This document concerns a YhcH/YjgK/YiaL family protein from Spirochaetota and a 90-residue minibinder designed against it.

Target sequence: MIATNVKRIGRYKGLSPLLDKAIDWILAGGWEALSEGKHEIDGTSLYAIVQRYDSKPIEKCRFETHRNYIDIQMIVSGTEIMEAAEAGSLAVSEPYKPDVEFYSSPAAGGCCSFVCSKGDALVFFPEDAHRPCVAKDGKPEPIHKIVLKVEAV
Starting binder sequence: GEGERLVRRAIEALRRFFAENREIYEEFAMYMKSGAGYNPPYLFGRLRRVLPEYAEEFQRVEDEDEEVVRLFLRELERLLRELAEWRRRR

Here is the predicted structure of the unmutated complex.
């Protein structure tokens, strides 16, 4: 996984052409003004989902992976916790359905936690189990997020 | 039970809504294909805004036990597949 910022994400170009395209789209800016919902950038290979929701208590949030897409989760406004662990270190809690698999929570200290606020960007590859949307200090708040779905080829 | 009735009511409202709103239907079909639809805070937030007259029902489902939320997600996935088949045939 990569924990970075929308202003510095350009240093991670060179991993794949499609991920480079996603990074260039982020660096071009203007995405703060996009309406809620889906925005195609390159058909089904690359698209953005503009999300608005309230963060939730940790017990309402689940660890997940995606096999067909890399997630780039960027915070436009609000603060939430996103947690990450290697999927191989967690037990599967529900059978895979395209394109999601759920995992049991790790033992204490078995994951990394990131306080994510405006400008923070986390990249989750298929092996990166992640639990986003977690309320900071148990206090739900409004989140404005953009999730880029980058086809994992 | 009460959770099951809540889920059925919410899904039936979505059936009519998705049948009448192709662009929004296609948005949610893509969410399920990409796995994004299995993130309840995001999913329910979007549902409340696209179908605000059922916002309280979606909030109630989201606030239920994990079992009820999982039932809703399975029924939503089934609905989206049923509508895809209906559209292909016609």
């Amino acid at each position: 996984m990569i924990a970075t910022n929308v202003k510095r994400i350009g240093r991670y170009k060179g991993l794949s052409p499609l991920l480079d395209k996603a990074i260039d789209w982020i660096l071009a800016g203007g995405w703060e003004a996009l309406s809620e919902g889906k925005h195609e950038i390159d058909g089904t290979s690359l698209y953005a989902i503009v999300q608005r929701y309230d963060s939730k208590p940790i017990e309402k949030c689940r660890f997940e992976t995606h096999r067909n897409y890399i997630d780039i989760q960027m915070i436009v406004s609000g603060t939430e916790i996103m947690e990450a662990a290697e999927a191989g270190s967690l037990a599967v809690s529900e059978p895979y359905k395209p394109d999601v698999e759920f995992y049991s929570s790790p033992a204490a200290g078995g994951c990394c936690s990131f306080v994510c606020s405006k400008g923070d960007a986390l990249v989750f590859f298929p092996e990166d189990a992640h639990r986003p949307c977690v309320a900071k200090d148990g206090k739900p708040e409004p989140i404005h997020k953009i999730v880029l779905k980058v086809e994992a080829v | 039970g009460e959770g099951e009735r809540l889920v059925r009511r919410a899904i039936e409202a979505l059936r009519r809504f998705f049948a009448e709103n192709r662009e929004i239907y296609e948005e949610f079909a893509m969410y399920m294909k990409s796995g994004a639809g299995y993130n309840p805070p995001y999913l329910f937030g979007r549902l409340r805004r696209v179908l605000p007259e059922y916002a309280e029902e979606f909030q109630r489902v989201e606030d239920e036990d994990e079992e009820v939320v999982r039932l809703f997600l399975r029924e939503l996935e089934r609905l989206l597949r049923e509508l895809a088949e209906w559209r292909r045939r016609r």

Every structure and every effect on binding described here is a computational prediction, not a measurement.

## Variant 1: R49E

The mutation replaces a positive side chain on helix 3 of the binder with a negative one. In the template, R49 forms a salt bridge with the target's E36, packs against the target's R52 and makes an H-bond to that residue's backbone.

Computed binding goes down sharply, and the template stays as it is. With E49 the prediction no longer settles on a pose it can trust, so there are no new contacts to read. The likely reason is charge: a glutamate here would face the target's E36 with the same sign, where the arginine had an opposite partner.

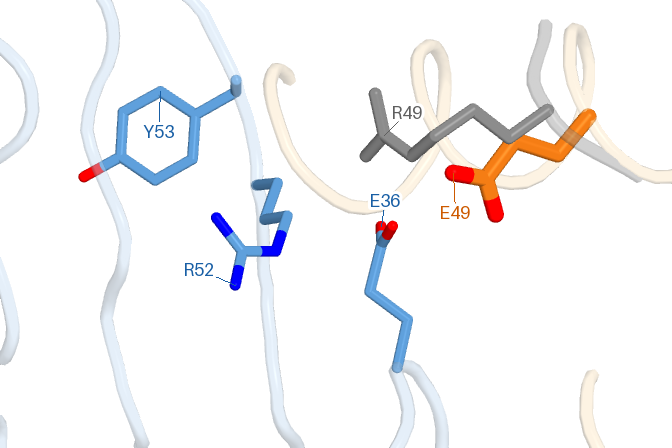
Close-up of R49E, with the old side chain gray, the new one orange and the target's E36, R52 and Y53 blue. Here and below, any dashes link polar atoms that lie close in one sampled model; a bond that most other predictions lack is treated as absent in the text.

## Variant 2: G35S

G35 lies in the binder loop that follows helix 2. Having no side chain, it makes only light contact with the target's H66, D99 and V100. The mutation adds a small polar group.

Computed binding stays about level, so the template is kept. S35 now packs against the target's H66 and D99 and forms an H-bond to the target's K149. Nearby, the binder's A36 packs on the target's I49, and N39 gains an H-bond to the target's Q51. These extra contacts bring no predicted benefit, perhaps because polar groups at a surface give up water to make them.

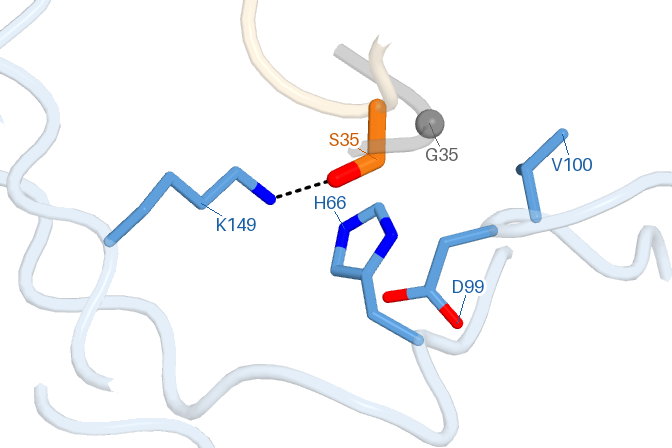
Close-up of G35S with the target's H66, D99, V100 and K149.

## Variant 3: E27I

E27 sits on helix 2 of the binder, at the edge of the interface, where it just reaches the target's G37. The mutation exchanges a charged side chain for a branched, hydrophobic one.

This costs a great deal: computed binding falls far below the template, which is retained. No reliable pose emerges for I27. The original contact is too slight to explain a loss of this size, and the cause remains open.

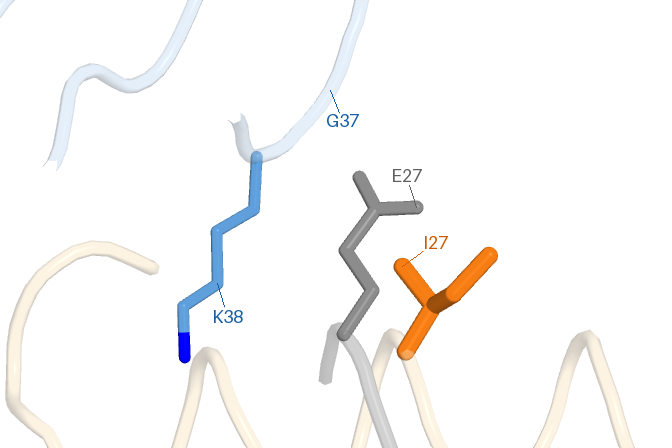
Close-up of E27I with the target's G37 and K38.

## Variant 4: M30F

M30 is on helix 2 of the binder, packed against the target's K38 and Y47. The mutation swaps a flexible hydrophobic side chain for a flat aromatic one.

Computed binding goes up by a large margin, and F30 becomes part of the template. F30 packs on the same two target residues, K38 and Y47. Elsewhere, the binder's A36 now packs on the target's K149, Y42 gains an H-bond to the target's E36, and E77 packs on the target's K97. A plausible reason is that an aromatic ring suits a surface made of a tyrosine and a lysine, since both can pack well against its face.

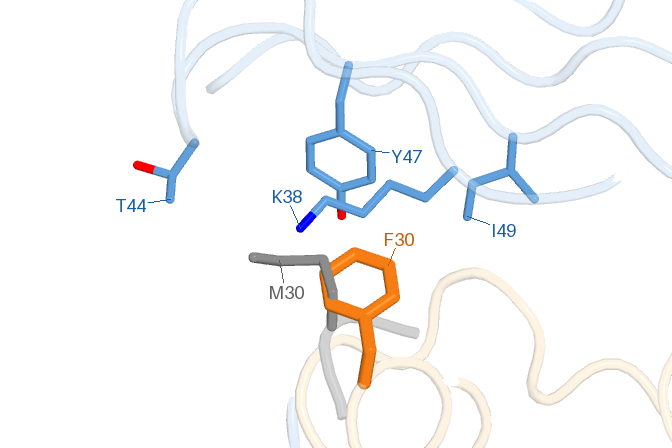
Close-up of M30F with the target's K38, T44, Y47 and I49.

## Variant 5: G35H

This mutation returns to the loop glycine, now in the template carrying F30. G35 again has only light contact with the target, at H66 and D99. Histidine brings a much larger side chain than serine did.

Computed binding goes down, and G35 remains in the template. H35 packs on the target's V100, but contacts around it disappear: the binder's A36 leaves the target's K149, P41 leaves C133, and Y42 loses its H-bond to E36. The bulk of the histidine probably disturbs its neighbors more than its own new contact repays.

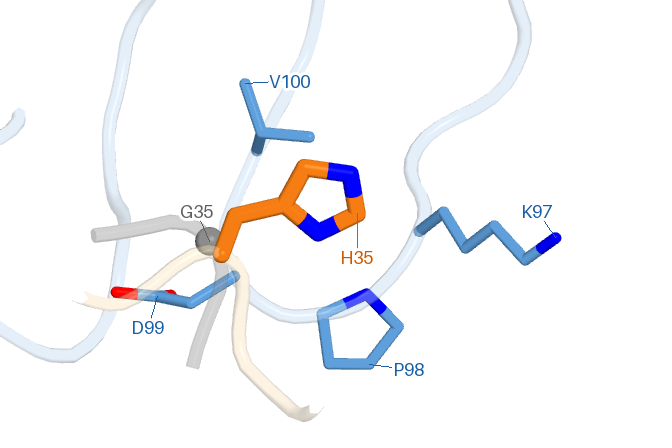
Close-up of G35H with the target's K97, P98, D99 and V100.

## Variant 6: E62T

E62 is on helix 4 of the binder. Its side chain packs on the target's K56 and forms a salt bridge with it, while its backbone makes an H-bond to the target's K60. The mutation keeps a polar residue but removes the charge.

Computed binding goes down, so E62 stays. T62 retains the backbone H-bond to K60 but has no contact with K56. The backbone H-bonds from the binder's D63 and E64 to K60 are also lost, as is the packing of P41 on the target's C133. The missing salt bridge is the likeliest reason, because threonine has no charge to offer a lysine.

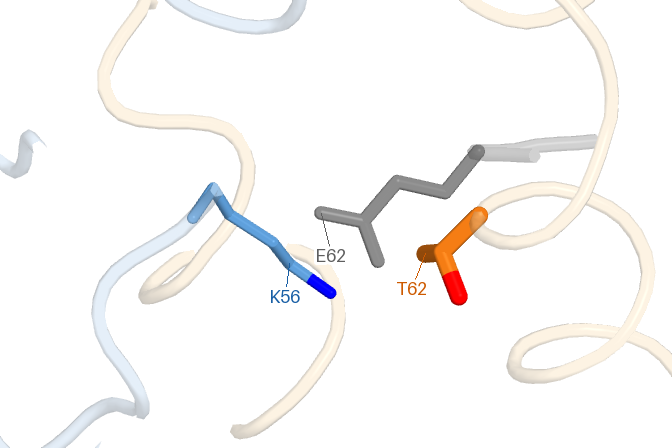
Close-up of E62T with the target's K56.

## Variant 7: A36V

A36 is in the binder loop after helix 2, packed against the target's Y47, I49 and K149. The mutation makes this small hydrophobic side chain slightly larger.

Computed binding goes up, and V36 joins F30 in the template. Oddly, V36 itself touches the target only lightly, at Y47, I49, Q51 and K149. Around it, the binder's Y42 now packs on I49 and R49 packs on R52, while Y42 loses its H-bond to the target's E36 and the binder's E66 comes near the target's E94, a like charge. These mixed changes do not clearly explain the gain.

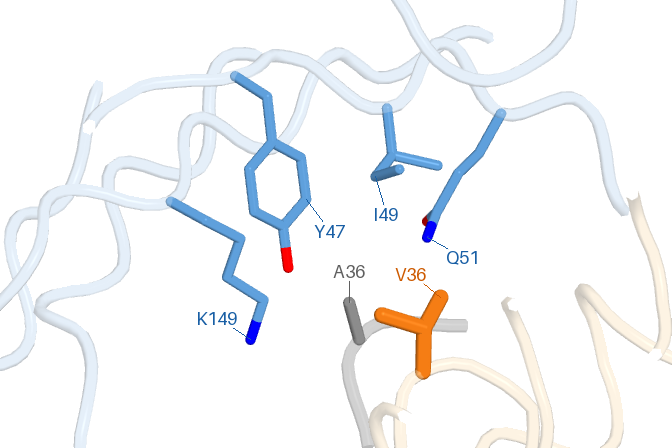
Close-up of A36V with the target's Y47, I49, Q51 and K149.

## Variant 8: E62L

The same helix 4 glutamate is changed again, this time to a hydrophobic residue. In the template, E62 has its salt bridge with the target's K56 and its backbone H-bond to K60.

Computed binding drops steeply, and the template does not change. The prediction finds no dependable pose for L62. As with threonine, the negative charge opposite K56 is gone; leucine also puts a greasy side chain beside a charged one, which may be why it fares worse.

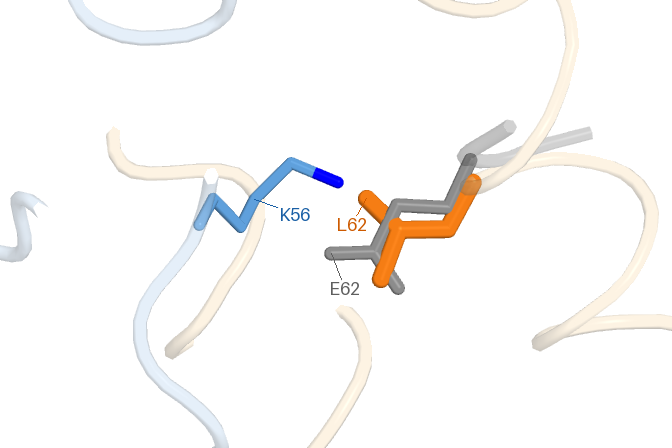
Close-up of E62L with the target's K56.

## Variant 9: V36Q

V36 makes light contact with the target's Y47, I49, Q51 and K149. The mutation puts a longer, polar side chain in its place.

Computed binding goes down, and V36 is kept. On paper the contacts look richer: Q36 packs on the target's I49 and K149 and forms an H-bond to Q51. The likely drawback is polarity, since part of this surface is hydrophobic and glutamine must give up water to sit against it.

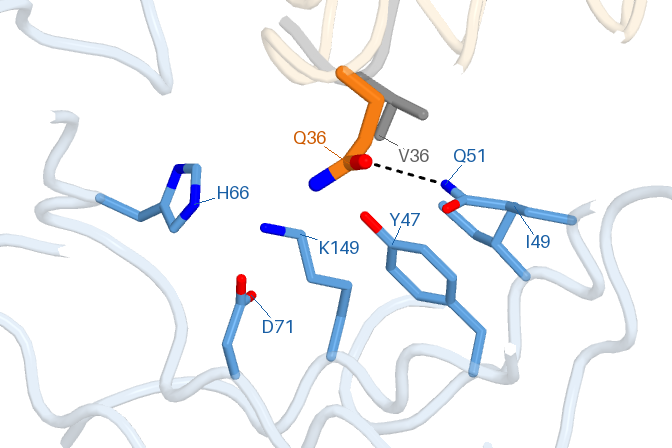
Close-up of V36Q with the target's Y47, I49, Q51, H66, D71 and K149.

## Variant 10: S34D

S34 is near the end of helix 2 of the binder, where its backbone shares an H-bond with the backbone of the target's D99. The mutation introduces a negative charge.

The result is a large fall in computed binding, and S34 stays in place. D34 forms an H-bond to the target's Y47, but the backbone link to D99 is gone, and so is the packing of the binder's Y42 on I49. Repulsion is a reasonable explanation, as the new aspartate is close to a target residue of the same charge.

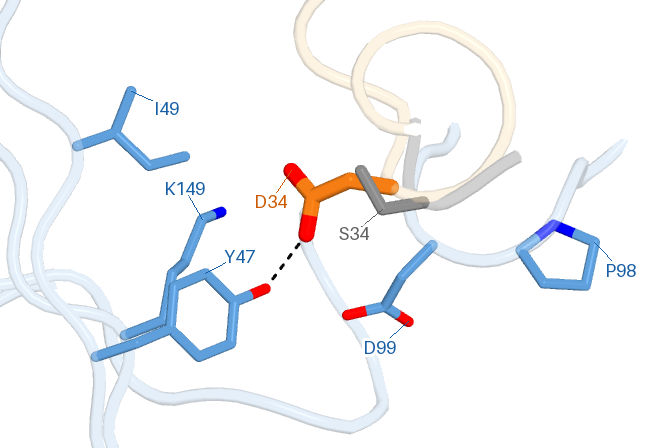
Close-up of S34D with the target's Y47, I49, P98, D99 and K149.

## Variant 11: F30M

This mutation puts the original methionine back at position 30, in a template that now also carries V36. F30 packs on the target's K38 and Y47.

Computed binding goes down by a wide margin, so F30 remains. M30 packs on the same two target residues, and the binder's R49 even gains packing on the target's E36. With the partners unchanged, the difference probably lies in the kind of contact: methionine has no aromatic ring to set against the tyrosine and lysine.

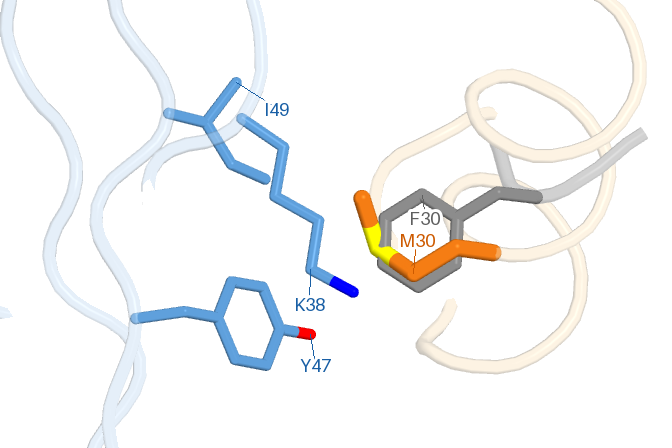
Close-up of F30M with the target's K38, Y47 and I49.

## Variant 12: K33E and P41A

Two mutations arrive together. K33, on helix 2 of the binder, lightly touches the target's P98. P41, on helix 3, packs on the target's Y53, K56 and C133. One changes reverses a charge; the other trims a hydrophobic side chain.

Computed binding is about even with the template, and neither mutation is carried forward. E33 makes light contact with P98 and D99, and A41 packs on the same three target residues as proline did. Because the two were made together, two opposing effects could be hidden in the level result.

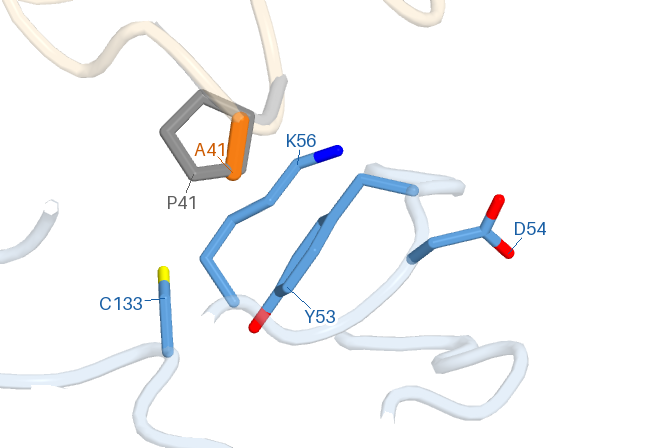
Close-up of P41A with the target's Y53, D54, K56 and C133.

## Variant 13: Y31Q

Y31 is on helix 2 of the binder, next to F30, with only light contact to the target's G37 and K38. The mutation replaces an aromatic side chain with a polar one.

Computed binding goes far down, and Y31 stays for now. Q31 has no lasting contact with the target, and the binder's E66 is no longer near the like-charged E94. Neither change seems big enough to account for the loss, so the contacts leave it unexplained.

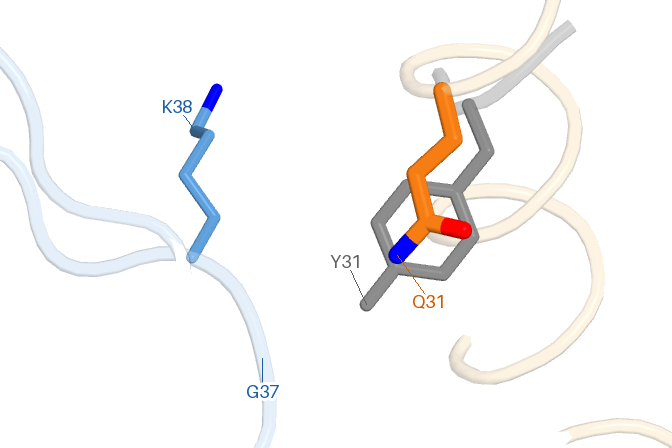
Close-up of Y31Q with the target's G37 and K38.

## Variant 14: Y31M and E64D

Again two mutations come as a pair. Y31 lightly touches the target's G37 and K38. E64, in the binder loop between helices 4 and 5, makes a backbone H-bond to the target's K60. Methionine is hydrophobic but not aromatic; aspartate keeps the negative charge on a shorter side chain.

Computed binding goes up, and both M31 and D64 enter the template. M31 has no steady contact with the target. D64 keeps the backbone H-bond to K60, though the neighboring one from the binder's D63 is lost. The contacts do not explain the gain, and nothing here shows which mutation deserves it.

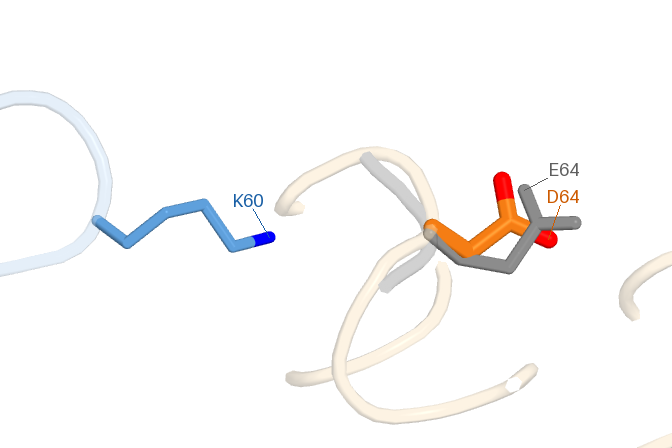
Close-up of E64D with the target's K60.

## Variant 15: F30I

Position 30 is changed once more, from an aromatic residue to a branched aliphatic one. F30 packs on the target's K38 and Y47.

Computed binding goes down heavily, and F30 holds its place. I30 packs on K38 but no longer on Y47, and the binder's S34 loses its backbone H-bond with D99. The binder's Y42 moves from I49 to the target's Y53 and C133. Isoleucine is hydrophobic, yet it lacks the ring that seems to matter beside Y47.

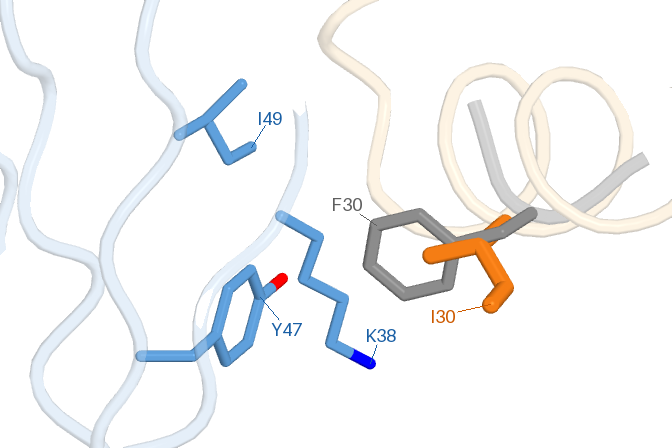
Close-up of F30I with the target's K38, Y47 and I49.

## Variant 16: P41V

P41, at helix 3 of the binder, packs on the target's Y53, K56 and C133. The mutation exchanges proline for valine, another compact hydrophobic residue, and this time it is made alone.

Computed binding goes up, and V41 is taken into the template. V41 packs on the same three target residues. The changes are around it: the binder's N39 gains an H-bond to the target's E64, and Y42 packs on Y53 and C133 instead of I49, while R49 loses its H-bond to the backbone of R52. The gain may therefore come from how the neighbors settle, but this is only an inference.

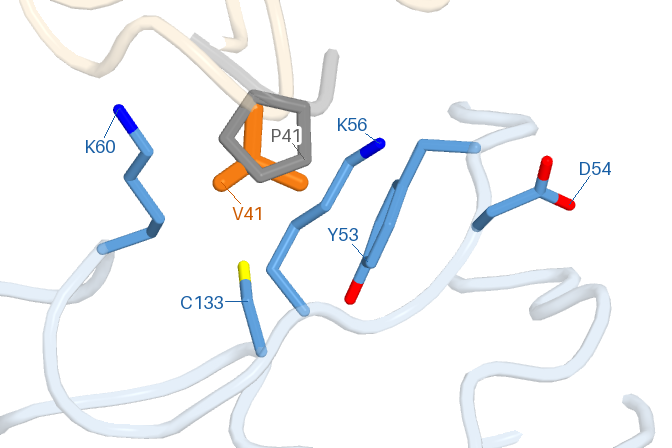
Close-up of P41V with the target's Y53, D54, K56, K60 and C133.

## Variant 17: Q59I

Q59 is on helix 4 of the binder and just reaches the target's K56. The mutation replaces its polar side chain with a hydrophobic one.

Computed binding hardly moves, and Q59 is kept. I59 has no steady contact with the target. Since the glutamine contributed so little contact, there was probably little to lose.

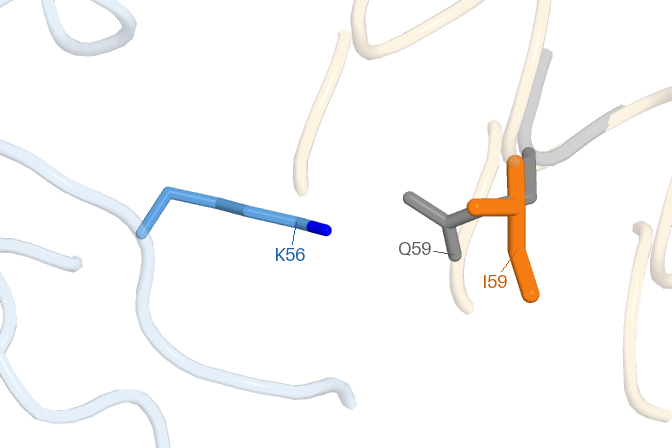
Close-up of Q59I with the target's K56.

## The final design

The best design is the template after P41V. It differs from the starting binder by M30F, Y31M, A36V, P41V and E64D, and its computed binding is far higher than the start's.

Final binder sequence: GEGERLVRRAIEALRRFFAENREIYEEFAFMMKSGVGYNPVYLFGRLRRVLPEYAEEFQRVEDDDEEVVRLFLRELERLLRELAEWRRRR

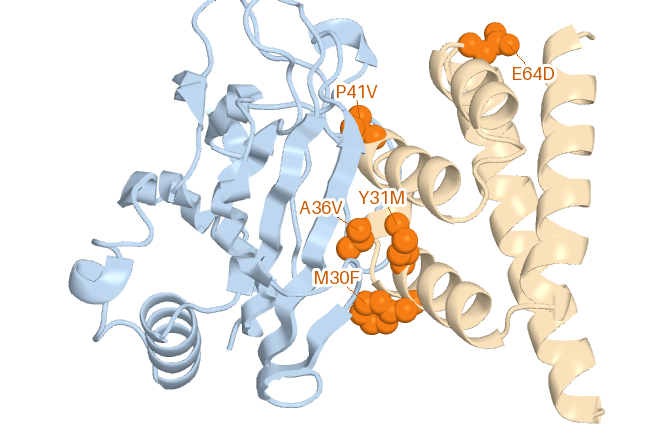
The whole final complex, with the target pale blue, the binder pale orange and the side chains that differ from the start shown as orange spheres.

## What this target wants from a binder

The predictions favor an aromatic side chain at binder position 30, against the target's K38 and Y47. This is the best-supported lesson: phenylalanine is far better than methionine in both directions of the swap, and far better than isoleucine.

Charges should be matched. The predictions favor a negative residue at 62, facing the target's K56, where both threonine and leucine lose. They favor arginine over glutamate at 49, facing E36. In the final design, the binder's R46 also pairs with E36, R70 with E94 and E77 with K97; these look worth keeping, though none was varied.

The loop after helix 2 calls for restraint. At 36, a small hydrophobic residue does best, with valine ahead of alanine and of glutamine. At 35, glycine and serine are level, while histidine is worse. At 34, serine is strongly preferred to aspartate, which brings a negative charge near the target's D99.

At 41, against Y53, K56 and C133, valine is predicted to beat proline. Alanine was tried only alongside K33E, so its own effect is unknown. The neighboring Y42 packs on Q51, Y53 and C133 in the final design and was never changed.

Some positions give less certain advice. Glutamine at 31 is costly, while methionine there belongs to a pair that helps, together with aspartate at 64; their separate effects are unknown. Isoleucine at 27 is best avoided, though the contacts do not say why. Position 59 appears tolerant.

The things to avoid are like charges facing E36 or D99, the loss of the negative charge beside K56, and bulk at position 35. A longer list of contacts is also a poor guide by itself: G35S and V36Q both gained contacts without any gain in computed binding.